User: How does a nanobody grip a surface where greasy strand side chains lie beside loops rich in carboxylates? The target is an FHA domain-containing protein from Gemmataceae, possibly just one domain of it.

Target sequence: MRARLVSADGGPAIDLTKDMTLFGRDEDCDVRLEHKSVSKLHCVIVKTDGLLLLRDLGSTNGTRVNGQRVRRAALLPNDALAVANLKFVVKFGAELEKEDAEAGAKAKNDALAAQLRRNALPDVYPEPKTPKG

Starting nanobody, numbered sequentially along the chain: QVQLQESGGGLVQPGGSLRLSCAASGSIRSINSMGWYRQAPGKQRELVAAIYPKNFEFYADSVKGRFTISRDNAKNTVYLQMNSLKPEDTAVYYCTATLRGSTDEYWGQGTQVTVSS

This is the structural model for those sequences.
């Protein structure tokens, strides 16, 4: 199952490539969110039984789904997720596959223009690294 | 590179117990988390239990109170103690591990658990 968190603030998207993804400020996290409001080990998102399951790990500023602070929640497509003050929209399923195809086509066109060195957002979330064990 | 080897599966009566083991070898210092998934025929793979850095533990609701995940750092081994087994626990159990700072995750080949009278 393909899943992605789209930043609500225009930042980079976070692809959930692993079945178990740990979020937090700590460098041991799978997705390192370098913002002071985020706990060192903040929350985890797991792919299970065709679902995305969220669990807060006792974070100081909380994890919220559609405005509600939760300890555990199933995430649905288009849910609003907040990791402390960082806000995202949850994407998975057929709509995500459509968006990926459109993004791929756009990236090819933009590469031909050779003009895509545009502003990187200063608060870029960590992207998944290309694996090399 | 990480290699995972499961053991401890088998046939057991309802109400019985089994202990699964998963030994990790290779570049084990990069392992961030380890866990157990299971898949029954015709069903999607589901998370059973996982252990994260600082020994945070996760359990599926269906196994909470019956299953316990633990880690032996000296042996680079994670265990799943399964008590009060039910026919619904019948599945292939897979060990998995994720690597720090990477998209890599590794899976064992699976071990069969059958709960039948």
């Amino acid at each position: 199952m393909r899943a992605r968190l789209v930043s609500a603030d225009g930042g980079p998207a976070i692809d959930l490539t692993k079945d178990m993804t740990l979020f937090g400020r700590d460098e041991d996290c799978d997705v390192r969110l370098e913002h002071k409001s985020v706990s060192k080990l903040h929350c985890v998102i797991v792919k299970t039984d065709g679902l995305l399951l969220l669990r807060d790990l006792g974070s100081t500023n909380g994890t919220r789904v559609n405005g509600q602070r939760v300890r555990r929640a199933a995430l649905l497509p288009n849910d609003a997720l907040a990791v402390a003050n960082l806000k995202f929209v949850v994407k998975f399923g057929a709509e995500l596959e459509k968006e990926d195809a459109e993004a791929g086509a756009k990236a090819k066109n933009d590469a031909l223009a050779a003009q895509l060195r545009r502003n990187a957002l200063p608060d870029v979330y960590p992207e998944p690294k290309t694996p090399k064990g | 590179q990480v290699q995972l080897q499961e053991s401890g599966g088998g046939l057991v009566q309802p109400g019985g117990s089994l202990r699964l083991s998963c030994a990790a070898s290779g570049s084990i210092r990069s392992i961030n988390s380890m866990g157990w998934y299971r898949q029954a025929p015709g069903k999607q793979r589901e998370l059973v239990a996982a252990i994260y850095p600082k020994n945070f533990e996760f359990y599926a609701d269906s196994v909470k109170g019956r299953f316990t995940i633990s880690r032996d750092n000296a042996k680079n081994t994670v265990y799943l103690q399964m008590n009060s087994l039910k026919p619904e626990d019948t599945a292939v159990y897979y060990c998995t591990a994720t690597l720090r700072g990477s998209t890599d995750e590794y899976w064992g080949q699976g071990t069969q658990v059958t709960v039948s009278s």

Expert: It has to cover the nonpolar patch while leaving the charged groups with partners or water. All structures and binding outcomes here come from computation, not from experiment.

User: What does T98K in CDR3 do?

Expert: This mutant is expected to be a much weaker binder. T98 rests against target K18, and with lysine there, no reliable pose emerges. A longer, positive side chain plausibly crowds or repels the target's lysine.

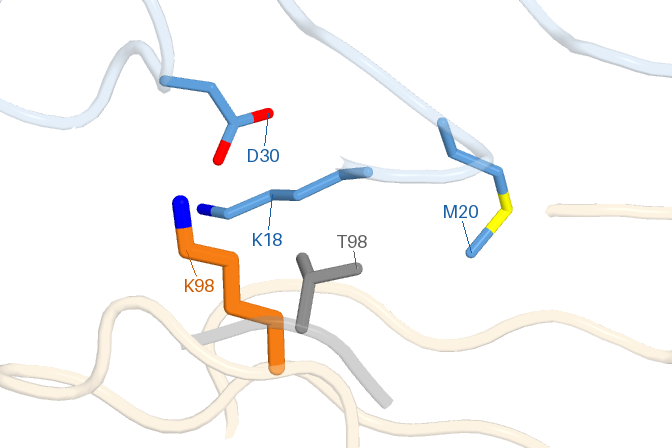
T98K laid onto the earlier pose, with the old side chain gray, the new one orange, and target K18, M20 and D30 blue. Only one of the repeated predictions is pictured each time, with dashes for its possible hydrogen bonds; the discussion ignores those that don't recur across predictions.

User: And Y52F in CDR2?

Expert: The modelled interaction gets much stronger, making this the current lead. Both rings lie against target M20 and V44, but the pose shifts and binder E105 leaves target K18. Dropping the hydroxyl probably suits this greasy patch, since burying a polar group costs it its water.

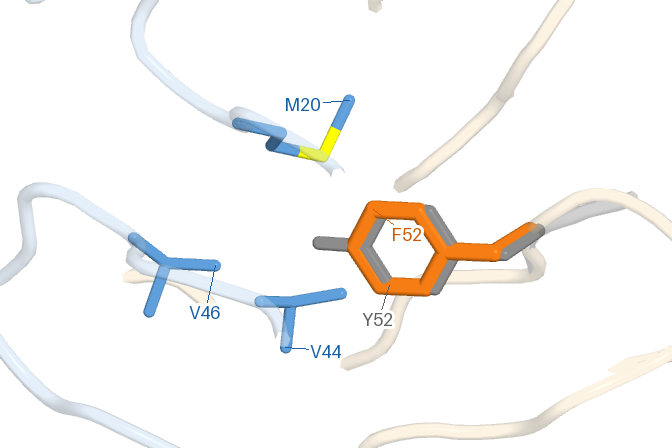
Y52F near target M20, V44 and V46, with the old binder laid onto the new pose.

User: What about F56Y in CDR2 together with E105Q in CDR3?

Expert: The pair is expected to be a stronger binder, and both swaps join F52 in the current lead. The pose shifts again, with either ring at 56 touching target L57. Q105 keeps the hydrogen bond to target D19's backbone and nestles against that residue without glutamate's like charge. Relieved repulsion is a reasonable explanation, but neither swap is isolated.

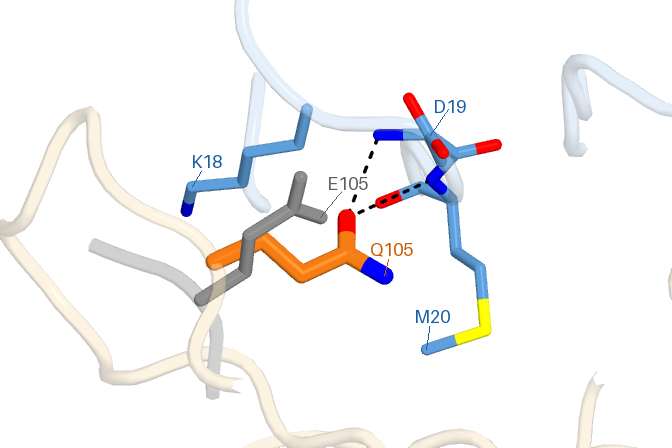
E105Q beside target K18, D19 and M20.

User: How do R100H and D104V, both in CDR3, fare?

Expert: Predicted binding is about the same, so neither is kept. Position 100 trades a salt bridge with target D28 for a hydrogen bond to target E27's backbone. Residue 104 only grazes target K18 either way. Binder Q105 gains contact with that lysine, while L99 loses its backbone hydrogen bond to it.

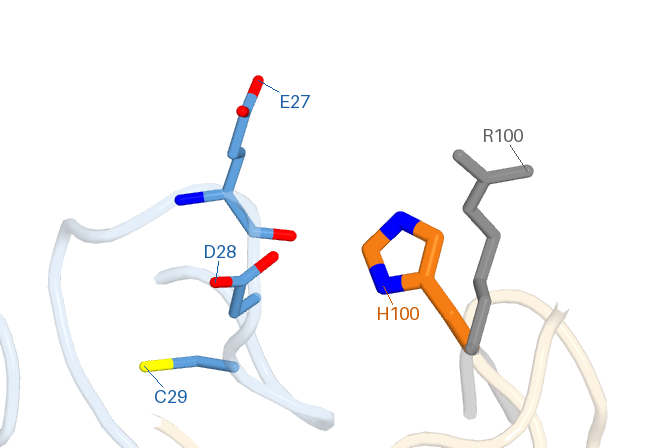
R100H beside target E27, D28 and C29.

User: And R100H alone?

Expert: The modelled interaction holds level, and the current lead stays. Histidine again bonds to target E27's backbone, and it also leans on D28. These contacts may compensate for the salt bridge, or that bridge may be worth little.

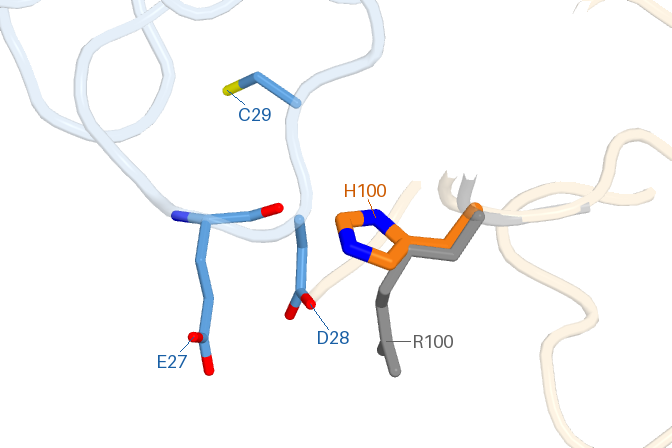
R100H near target E27, D28 and C29, with the old binder laid onto the new pose.

User: What happens with K54R in CDR2?

Expert: No real change in affinity is predicted, so lysine remains. Arginine keeps the contact with target L41 and adds a salt bridge to target D26. The cost of pulling both charges from water may cancel their attraction.

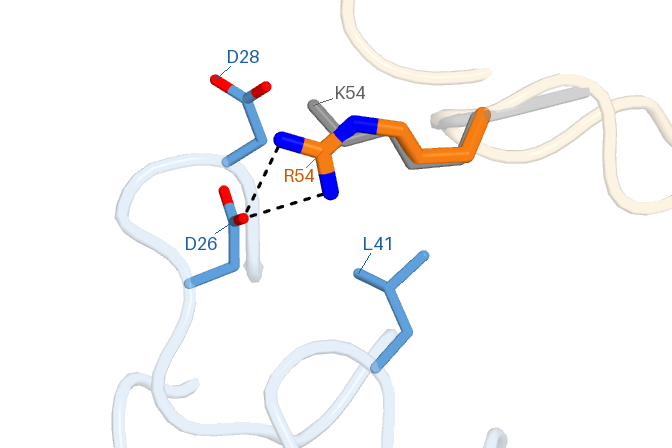
K54R with target D26, D28 and L41.

User: What about T103G in CDR3?

Expert: It is expected to bind about as well and is not adopted. Threonine sits against target T17, whereas glycine only brushes target K18. Binder S102 loses its backbone hydrogen bond to K18 as Q105 gains a bond to target D19, perhaps an even exchange.

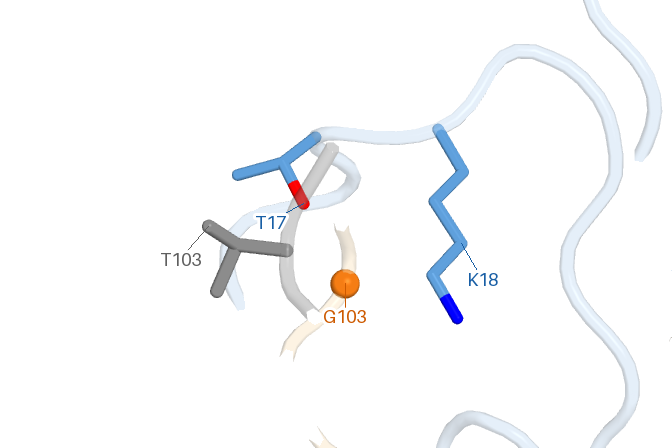
T103G next to target T17 and K18.

User: How does Y56K in CDR2 do?

Expert: The modelled interaction is essentially unchanged, so tyrosine stays. Lysine still touches target L57 and also reaches L41, suggesting that its carbon chain can stand in for a ring. Binder F58 gains contact with target L53, while binder K64 comes near the like-charged target R55.

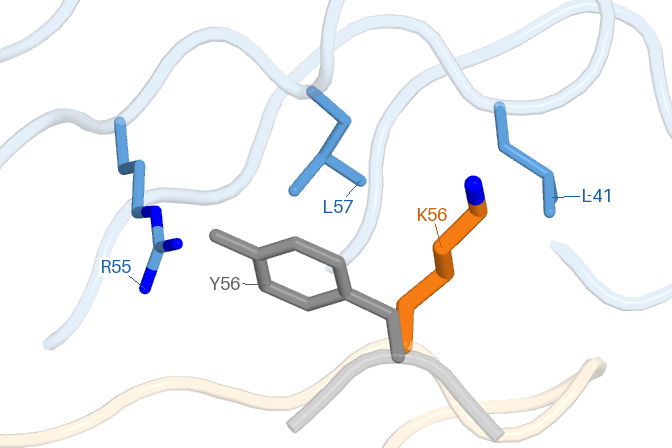
Y56K among target L41, R55 and L57.

User: And Y59H, also in CDR2?

Expert: Predicted strength hardly moves, and the swap is dropped. Either ring merely skims target R55, so there is probably little to gain or lose.

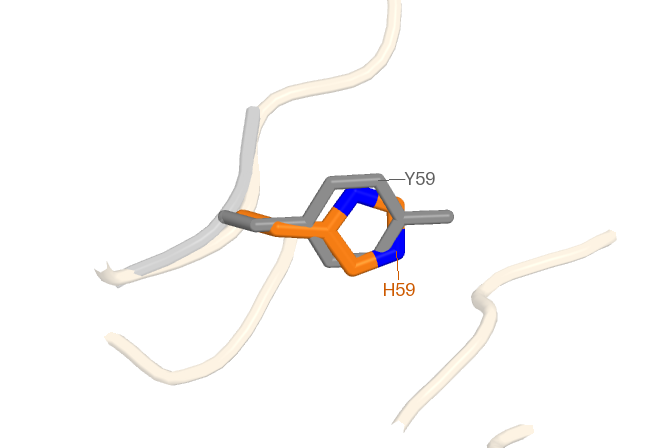
Y59H, with the old binder laid onto the new pose and no target residue close enough to draw.

User: What does S30G in CDR1 do?

Expert: It leaves the modelled interaction much as it is and is set aside. Neither serine nor glycine makes lasting contact with the target.

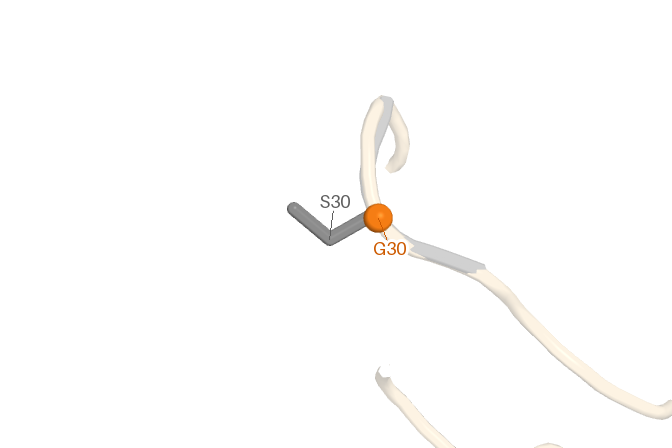
S30G, with the old binder laid onto the new pose and no target residue near enough to show.

User: What about T103L?

Expert: This mutant is expected to be neither stronger nor weaker, so threonine stays. Packing against target T17 gives way to a backbone hydrogen bond with it. Binder P53 leaves target D28, and binder E46 approaches the like-charged target D49. With glycine also tolerated, side-chain size seems unimportant at 103.

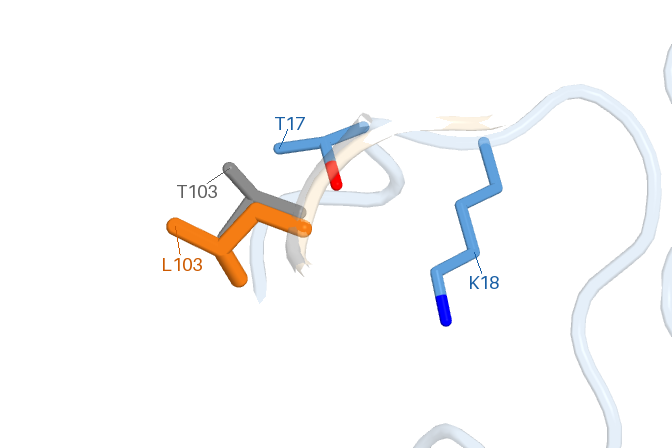
T103L beside target T17 and K18.

User: How does F52W combined with Q105E fare?

Expert: The modelled interaction gets weaker, and the current lead stands. Tryptophan keeps target M20 and V44, reaches L22 and hydrogen-bonds to D30. Binder L47 and A50 gain contact with target M20, and R100 bonds to target E27's backbone, but P53 and K54 lose target L22 and L41. E105 keeps its backbone bond to target D19 while restoring the like charge. The bulkier ring, the repulsion or both could be responsible.

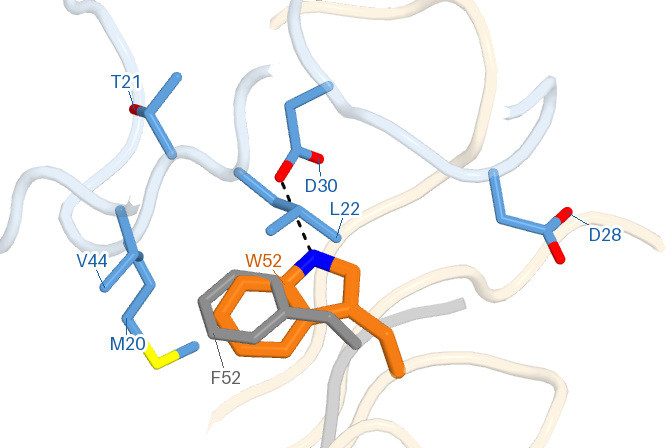
F52W near target M20, L22, D30 and V44, with the old binder laid onto the new pose.

User: And F52Y alone?

Expert: A much weaker binder is expected, so phenylalanine stays. Tyrosine gives up packing on target M20 and V44, moves against L22 and D30, and hydrogen-bonds to D30 and M20's backbone. Binder A50 and Y56 gain contacts, but P53, K54 and T96 lose target L22, L41 and M20, respectively. Tyrosine sits differently here than in the starting design, yet trails phenylalanine both times, suggesting that a hydroxyl costs more here than hydrogen bonds repay.

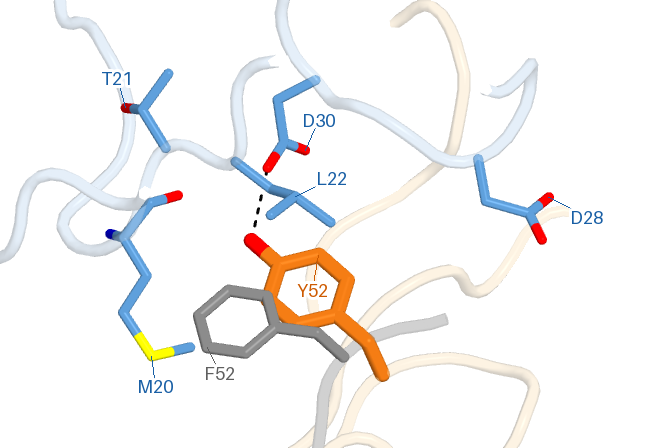
F52Y near target M20, L22 and D30, with the old binder laid onto the new pose.

User: What happens with G35W in CDR1?

Expert: The modelled interaction gets far weaker, and glycine is retained. G35 lies just at the edge of contact with target M20, and the mutant finds no dependable pose. There is probably no room for an indole ring.

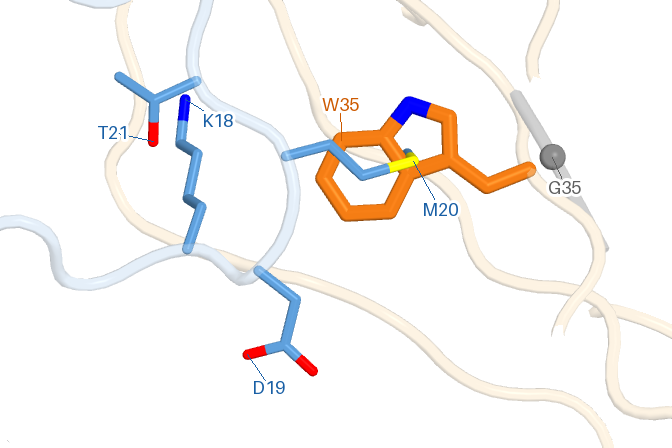
G35W laid onto the earlier pose, near target K18, D19, M20 and T21.

User: And its neighbor, M34L?

Expert: Expected binding is comparable, so methionine remains. Both residues scarcely reach target M20, and this conservative swap presumably leaves the binding surface intact.

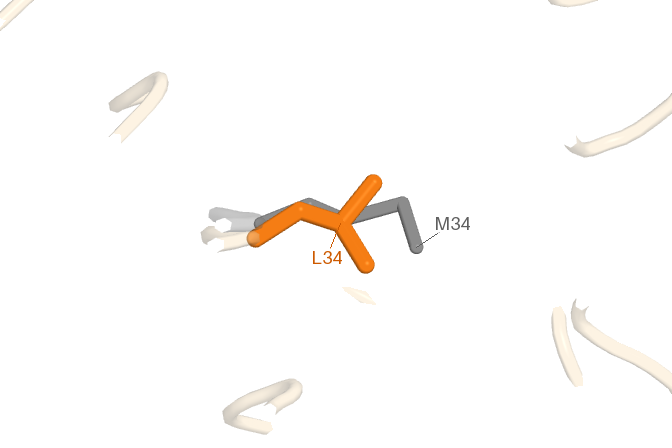
M34L, with no target residue close enough to draw.

User: What about F58I in CDR2 with R100H?

Expert: The modelled interaction stays about level, and neither swap is carried forward. Isoleucine keeps target R55 but loses V44 and V46, while histidine again replaces the target D28 salt bridge with an E27 backbone bond and D28 packing. Binder Y56 gains target L41 and Q105 gains target M20, which may offset the smaller side chain at 58.

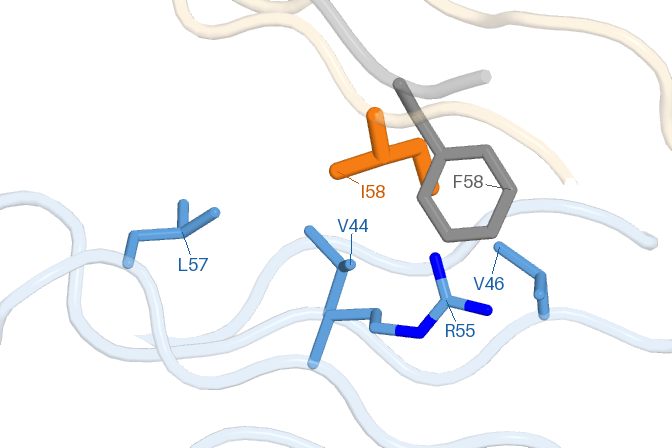
F58I facing target V44, V46, R55 and L57.

User: Which design comes out best overall?

Expert: The one carrying Y52F, F56Y and E105Q. It is expected to be a much stronger binder than the start, with a confidently predicted interface.

Its sequence: QVQLQESGGGLVQPGGSLRLSCAASGSIRSINSMGWYRQAPGKQRELVAAIFPKNYEFYADSVKGRFTISRDNAKNTVYLQMNSLKPEDTAVYYCTATLRGSTDQYWGQGTQVTVSS

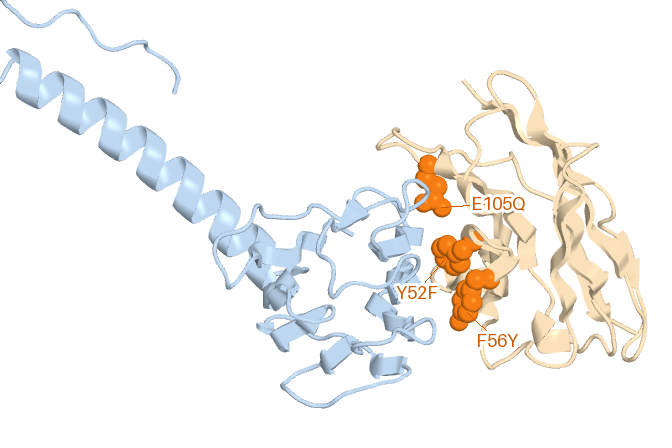
The final complex, with the target pale blue, the binder pale orange and side chains that differ from the start as orange spheres.

User: So what does this target want from a binder?

Expert: Above all, the predictions favor phenylalanine at 52, a nonpolar ring against target M20 and V44. Around it, binder P53, K54, Y56 and F58 cover target L22, L41, L57 and V46. They also favor leaving 35 and 98 small, and possibly neutral glutamine at 105 beside target D19, though that evidence comes only from paired swaps.

The framework contributes in the model too, although no swap tests it. Binder Y37, R45 and L47 hydrogen-bond along target K47 to D49, D61 pairs with target R72, and W107 rests on target D19. In CDR3, the backbones of L99 and S102 hold target K18.

The predictions tolerate the swaps tried at 30, 34, 54, 56, 59, 100 and 103, and show no clear reward for salt bridges to target D26 or D28. They argue for avoiding tyrosine at 52, tryptophan at 35, lysine at 98, and the pairing of tryptophan at 52 with glutamate at 105.